Researcher: The target is malonyl-[acyl-carrier protein] O-methyltransferase from Burkholderiales: MTPSRPINARHVQQQFNRRAPLDAAQFLYGEVAQRMLSRLSYMTLQPTDILDAGCGAGHAIDPLRAKYVDMKYVGVDHSPALLATATQRHGQSPSLWQRLRKKESNAPVFVEADLAQTHLAPASFDLIWSNLALHWHPDPEQVINEWRRLLRPERLLMFSTFGPASFIELKQAVAQAELNTALLDFVDMHDYGDMLLQHGFTDPVMDQETLTLTYGSAQKLLKDVYHLGGNPHPQRRLATRAALQRLVQALESQRQMDGKIHLTVEVAYGHAWRTTAQQHGNEVRIPLSSIKRKP

The starting minibinder is: MREVRVRLRALEEEAREALRELRSGNLPRFLARFGERLVPAEDSPGAFRPENIVALRRYVVYREGEWVTIVLEAEVRD

A model of the two together, with the target as the first chain:
């Protein structure tokens, strides 16, 4: 059992409620979504039922429909404000006429739930898609276990999350400014690899890359960090005007030769296939006698 | 018998070939081609010889840059 991360789930919910519709974060969330779609292009699958875990305002609906025509979409998010926006943008108002005819309407379904306890039926999805949501959860192992429950056997989990090098410049600036505040540490991709193995996934792949954001000012950097979800750590400190000024100066002191302030975003992309009902993890077992044979 | 974690580090094309052999379940062929390149993972005690591997149980693939690392749980005979 992996210990819970120091994340206040109510605080995360409040932060994302304030950021609805989350359009200001799409400069990164949208870019990562496209990189996830590119990785899906190398896989052979035709998913009918897709779960968007951490769906925000439903930003993935249109890209997923473009790739998988006629897929049925279910979105789960902890933020009621994001789901209200998602319903307004993408939801279909039920009509008696539509219910009376057997309609091929592909209206999305949105559900307010904890990613670790969705209360959705088991074995209901052919693809679980989760874009930059997992690192906000205090118990990612429970989320991965829930994803195994929801996924049909031999179907695909595809997710992205921040890696430990993310926002290292900000962490350094916080230390330099002596703000004495705790910032969220992100889970290493090797820990996710272990969780996937231990929770009934086969052929897990963790693929990590680094993105560099550049800024003309520390204030713009901090504004983007705010829009991405801010600091969910329960021991966060309220920033005074003086503390913010020290932080800005620390970030400005990091300005690089290109005249810009850099922010590192490390993204881990994970995918794995749910094992069959008869198996527990992936295992290759070969009798000792066959080790001595020539192929 | 004991369990050890071993790893294989390779460029993308060679790593795909290694994964194909692992998925086929042909351990003798995999070890003939890749066995001498397996090294202990950082958290695995003790040395091993490829010829003492009796099973490869589970694996995870890690990709960063052009390099692929396959971490395998192996059962070895002592």
């Amino acid at each position: 059992m992996t210990p819970s991360r120091p994340i206040n789930a109510r605080h995360v919910q409040q932060q994302f409620n304030r950021r609805a519709p989350l359009d200001a974060a799409q400069f990164l969330y949208g870019e990562v979504a496209q990189r996830m779609l590119s990785r899906l292009s190398y896989m052979t699958l035709q998913p009918t039922d897709i779960l968007d875990a951490g769906c925000g305002a439903g930003h993935a609906i249109d890209p997923l429909r473009a790739k998988y025509v006629d897929m049925k979409y279910v979105g789960v998010d902890h933020s009621p404000a994001l789901l209200a926006t998602a319903t307004q943008r993408h939801g279909q108002s039920p009509s008696l006429w539509q219910r009376l005819r057997k309609k091929e309407s592909n209206a999305p379904v949105f559900v307010e739930a904890d990613l670790a306890q969705t209360h959705l039926a088991p074995a209901s999805f052919d693809l679980i898609w989760s874009n930059l949501a997992l690192h906000w959860h205090p118990d990612p192992e429970q989320v991965i276990n829930e994803w195994r429950r929801l996924l049909r056997p031999e179907r695909l989990l595809m997710f992205s999350t921040f890696g430990p090098a993310s926002f290292i410049e900000l962490k350094q600036a916080v230390a330099q400014a002596e703000l004495n505040t705790a910032l969220l540490d992100f889970v290493d991709m090797h820990d996710y690899g272990d969780m996937l193995l231990q929770h009934g996934f086969t052929d897990p792949v963790m693929d990590q890359e680094t993105l560099t954001l550049t800024y003309g000012s520390a204030q713009k950097l901090l504004k983007d960090v705010y829009h991405l979800g801010g600091n969910p750590h329960p021991q966060r400190r309220l920033a005074t005007r003086a503390a913010l000024q020290r932080l800005v100066q620390a970030l400005e002191s990091q300005r690089q030769m290109d005249g810009k302030i850099h922010l590192t975003v490390e993204v881990a992309y994970g995918h794995a296939w749910r094992t069959t009902a008869q198996q527990h993890g992936n295992e290759v077992r070969i009798p000792l006698s066959s080790i001595k044979r020539k192929p | 018998m004991r369990e050890v974690r071993v790893r294989l580090r390779a460029l993308e094309e060679e790593a795909r070939e290694a994964l194909r052999e692992l998925r086929s379940g042909n351990l003798p062929r995999f070890l003939a081609r890749f066995g001498e390149r397996l090294v202990p993972a950082e958290d695995s005690p003790g040395a091993f010889r490829p010829e003492n591997i009796v099973a490869l149980r589970r694996y995870v693939v890690y990709r960063e840059g052009e390099w692929v690392t396959i971490v395998l749980e192996a059962e070895v005979r002592d």

Modeller: All structures and binding outcomes here are computed, not measured.

Researcher: What does R57Q in the binder's second strand do?

Modeller: The modelled interaction gets far weaker, with no reliable pose. R57 packs against target E283, forming a salt bridge and a backbone hydrogen bond. Glutamine lacks the charge, so that attraction probably outweighs any repulsion from nearby target R285.

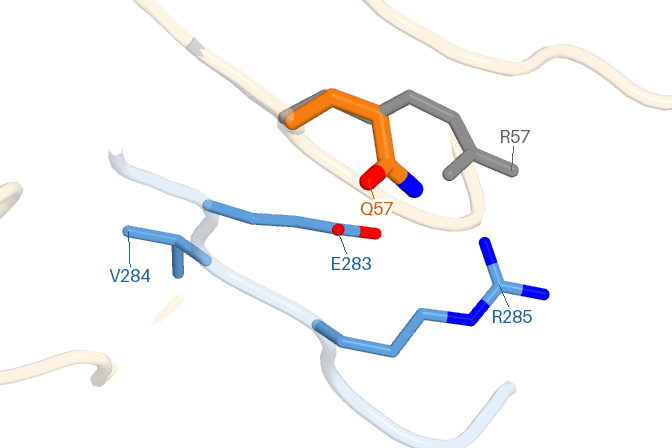
R57Q is overlaid on the starting pose, with the old side chain gray, the new one orange, and target E283, V284 and R285 blue. The close-ups each come from a single predicted structure, whose polar contacts are dashed; only those that persist from model to model count as bonds in the text.

Researcher: And L56E, Y62H and E75G together?

Modeller: Predicted binding is much weaker, and placement is uncertain. L56 pairs its backbone with target V284, Y62 rests against target M189, H190, G193 and M206, and E75 forms a salt bridge with target R285. Glycine cannot keep that bridge and histidine offers less surface, but any of the changes could be responsible.

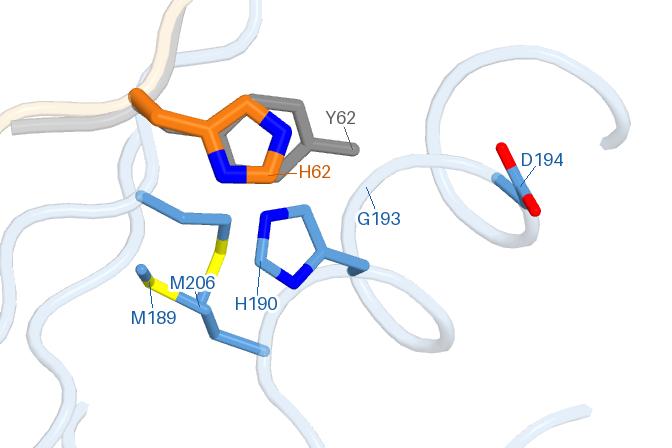
Y62H is overlaid on the starting pose beside target M189, H190, G193 and M206.

Researcher: What about V61I, Y62V and G65D?

Modeller: The modelled interaction again weakens greatly, leaving no dependable pose. Isoleucine could preserve V61's backbone bonds to target P204 and M206, and loop residue G65 only grazes target Q208. Valine loses Y62's ring and its hydrogen bond to the backbone of target H190, a plausible cause that this variant does not isolate.

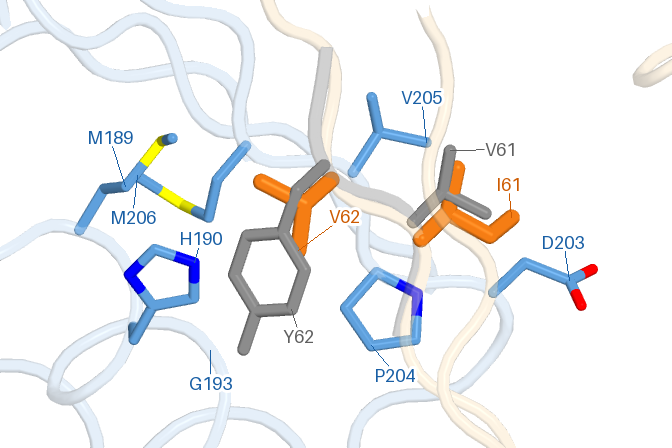
Y62V and V61I are overlaid on the starting pose near target H190, P204, V205 and M206.

Researcher: How does L56V fare alone?

Modeller: The modelled interaction gets stronger, making this the template for further changes. The backbone bond to target V284 persists, while binder Y59 loses its hydrogen bond to target D203. The contacts don't explain the gain, though valine's preference for strands may contribute.

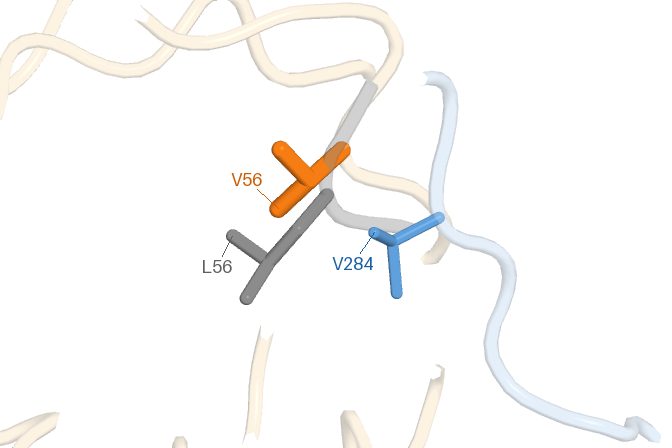
L56V appears beside target V284.

Researcher: What happens with L27E and R58Y?

Modeller: They make predicted binding far weaker, with no trustworthy pose. L27, in the second helix, lies against target V284 and I286, where a charge would probably be unwelcome. R58 packs against target L197 and hydrogen-bonds to its backbone, which tyrosine may not reproduce.

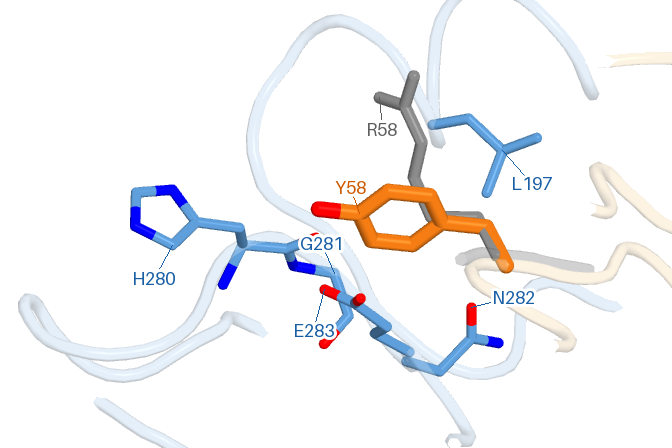
R58Y is overlaid on the template's pose near target L197, N282 and E283.

Researcher: And E21D, P28E and Y59F?

Modeller: This variant strengthens the modelled interaction and becomes the template. Helix position 28 trades contact with target I286 for packing against L288 and hydrogen bonds to S289 and the S290 backbone. F59 stays against target D203 and exchanges target N282 for I286, a suitable partner for a nonpolar ring. Position 21 has no steady contact either way. The credit cannot be divided.

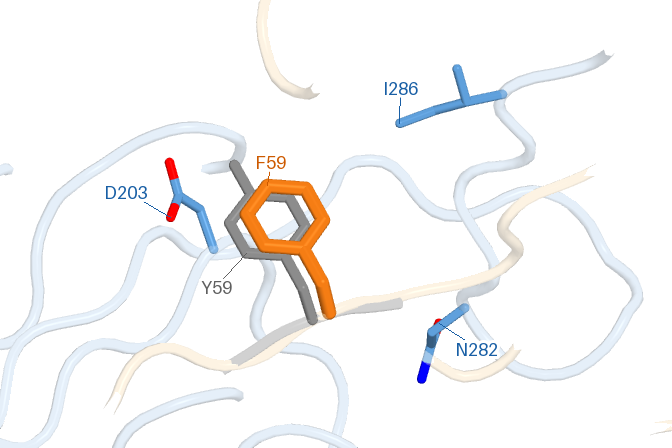
Y59F is shown with target D203, N282 and I286.

Researcher: What comes of L31F, A55I and R58T?

Modeller: A weaker modelled interaction, so the template stays. F31 gains packing against target I286, and I55 against target E283. However, the shorter T58 loses contact with E283 and the hydrogen bond to target L197, and binder E75 loses its bridge to target R285. Those losses may outweigh the added packing.

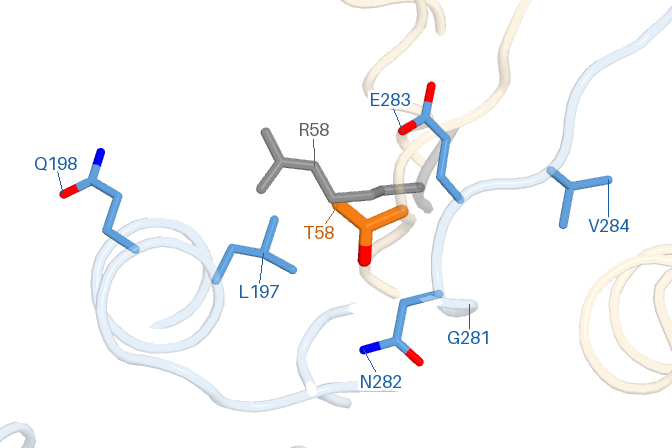
R58T is shown near target L197 and E283.

Researcher: How about V61T with R77Y?

Modeller: Predicted binding gets stronger, and both changes carry forward. Threonine, branched like valine and suited to strands, keeps the backbone bonds to target P204 and M206 and the packing against V205. Loop position 77 loses a glancing contact with target I291. Neither observation explains the improvement.

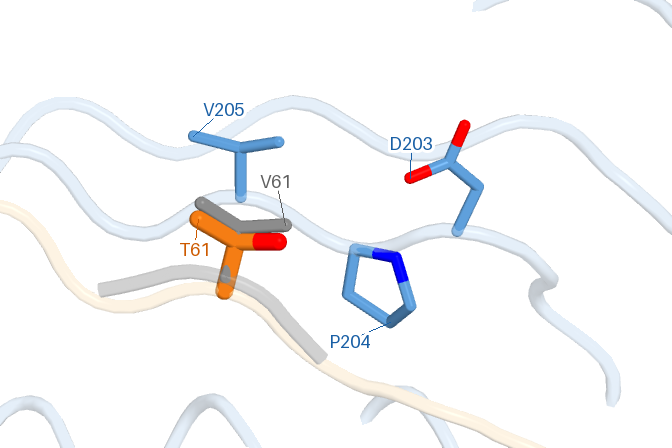
V61T appears alongside target D203, P204 and V205.

Researcher: What do R23H and V60D do?

Modeller: The modelled interaction becomes much weaker, and the binder cannot be placed reliably. R23, in the first helix, forms a salt bridge with target D203, which mostly neutral histidine is unlikely to keep. V60 sits against target L197 and P204, nonpolar surroundings ill suited to aspartate. Either change could be costly.

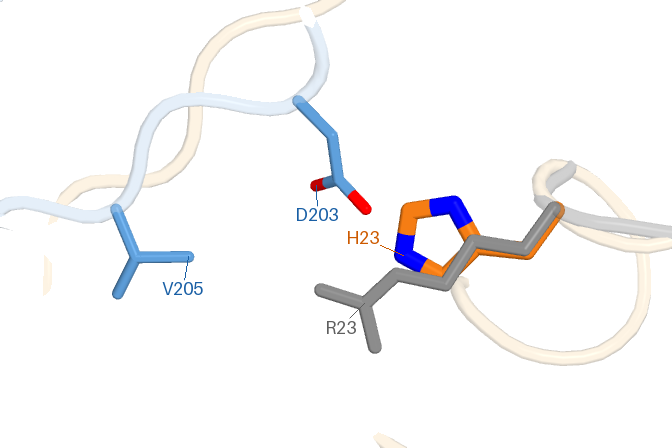
R23H is overlaid on the template's pose beside target D203 and V205.

Researcher: And E73D with the reversal Y77R?

Modeller: Together they give a stronger modelled interaction and a new template. Position 73, in the third strand, stops brushing target L197, and position 77 has no steady contact before or after. Elsewhere, binder F59 regains packing against target I286, while binder R58 loses its hydrogen bond to target L197. Any benefit may be indirect.

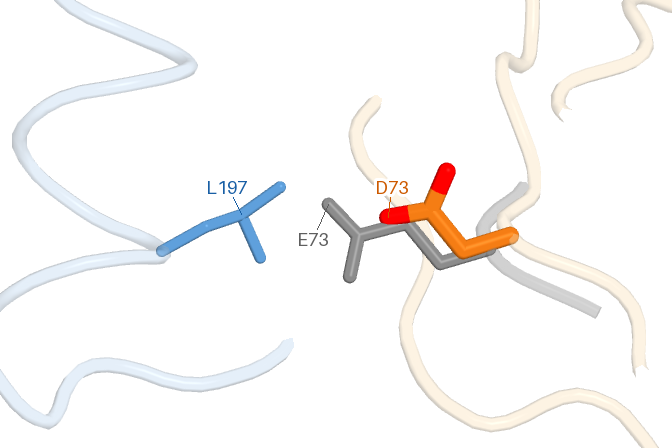
E73D is shown with target L197.

Researcher: What about A55D and Y62L?

Modeller: Predicted binding weakens sharply, with no credible pose. A55 packs against target R285, so aspartate might seem complementary, but it is a poor strand former. Leucine lacks the ring and hydroxyl that Y62 presents around target H190. Their effects cannot be separated here.

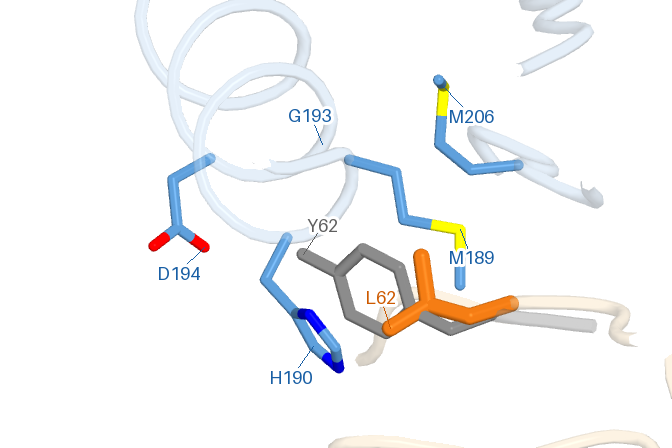
Y62L is shown with target M189, H190, G193 and M206.

Researcher: And Y62L combined with V54M and V56M?

Modeller: The modelled interaction is far weaker, and the pose shifts. In the current template, V54 and V56 form backbone bonds with target L288 and I286, respectively. Both bonds disappear: M54 meets target R293, and M56 has no steady partner. L62 still touches target H190 and M206 but loses M189, G193 and the hydrogen bond. Both ends of the strand's interface suffer, so no single change takes the blame.

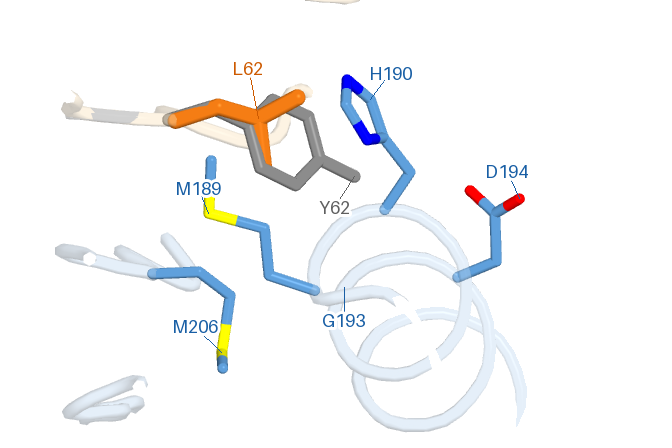
Y62L appears near target H190, D194 and M206.

Researcher: What does R23L do alone?

Modeller: It leaves predicted binding much weaker. Leucine hardly reaches target D203 and cannot form the salt bridge. Binder F59 also loses D203, while binder L27 loses its packing and V54 its backbone bond with target L288. This suggests that R23 helps position the wider interface.

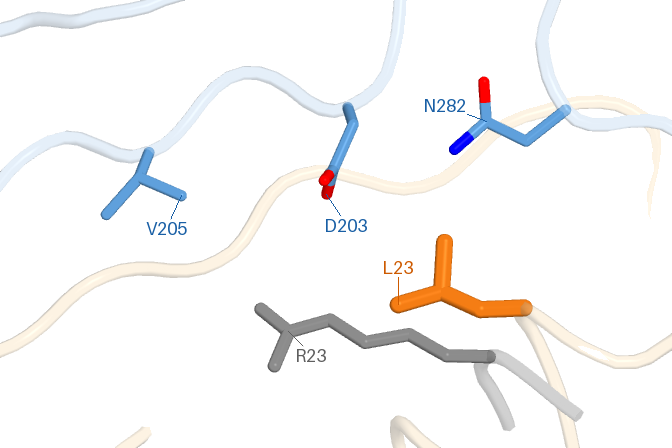
R23L is shown with target D203, V205 and N282.

Researcher: And R5Y in the first strand?

Modeller: The modelled interaction gets far weaker. R5 forms a salt bridge with target D194, whereas tyrosine finds no steady contact, and binder A55 also comes away from target R285. The lost charge pairing is the likely cause.

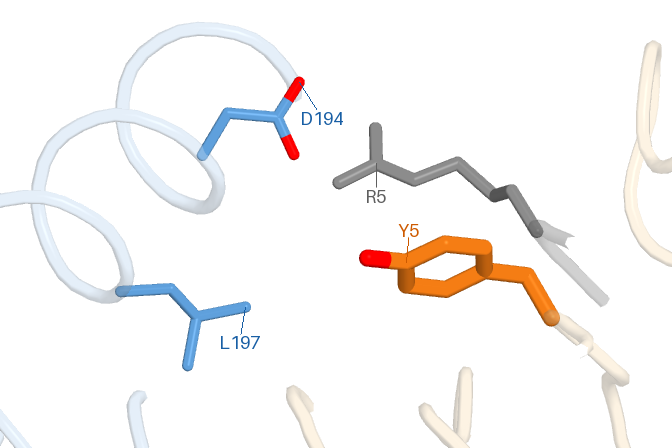
R5Y appears beside target D194 and L197.

Researcher: Which design comes out best overall?

Modeller: The template carrying E21D, P28E, L56V, Y59F, V61T and E73D, whose modelled interaction is far stronger than the starting design's: MREVRVRLRALEEEAREALRDLRSGNLERFLARFGERLVPAEDSPGAFRPENIVAVRRFVTYREGEWVTIVLDAEVRD

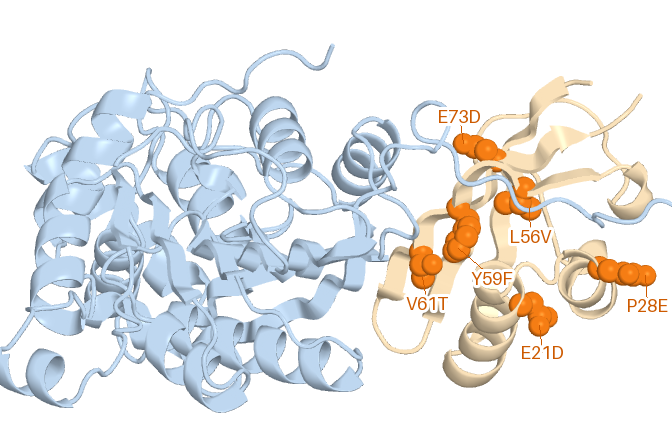
The final complex shows the target in pale blue and the binder in pale orange, with side chains that differ from the start as orange spheres.

Researcher: What does this target want from a binder?

Modeller: The predictions favor a long strand that pairs with the target's backbone: binder V54 and V56 with target L288 and I286, and binder T61 and R63 with target P204, M206 and Q208. Compact, branched side chains appear to suit positions 54, 56 and 61. Binder L22, L27 and F59 add nonpolar packing around target I286, as binder V60 does against target L197 and P204. Tyrosine looks preferable at binder position 62, although every replacement comes with other changes.

They also favor arginine at binder positions 5, 23 and 57, facing target D194, D203 and E283. A single neutral replacement at each greatly weakens predicted binding, though in the final design R58 supplies the bridge to E283. Binder E75 complements target R285. Avoid removing those charges and, more tentatively, shrinking Y62 or placing acidic residues at binder positions 27, 55, 56 and 60.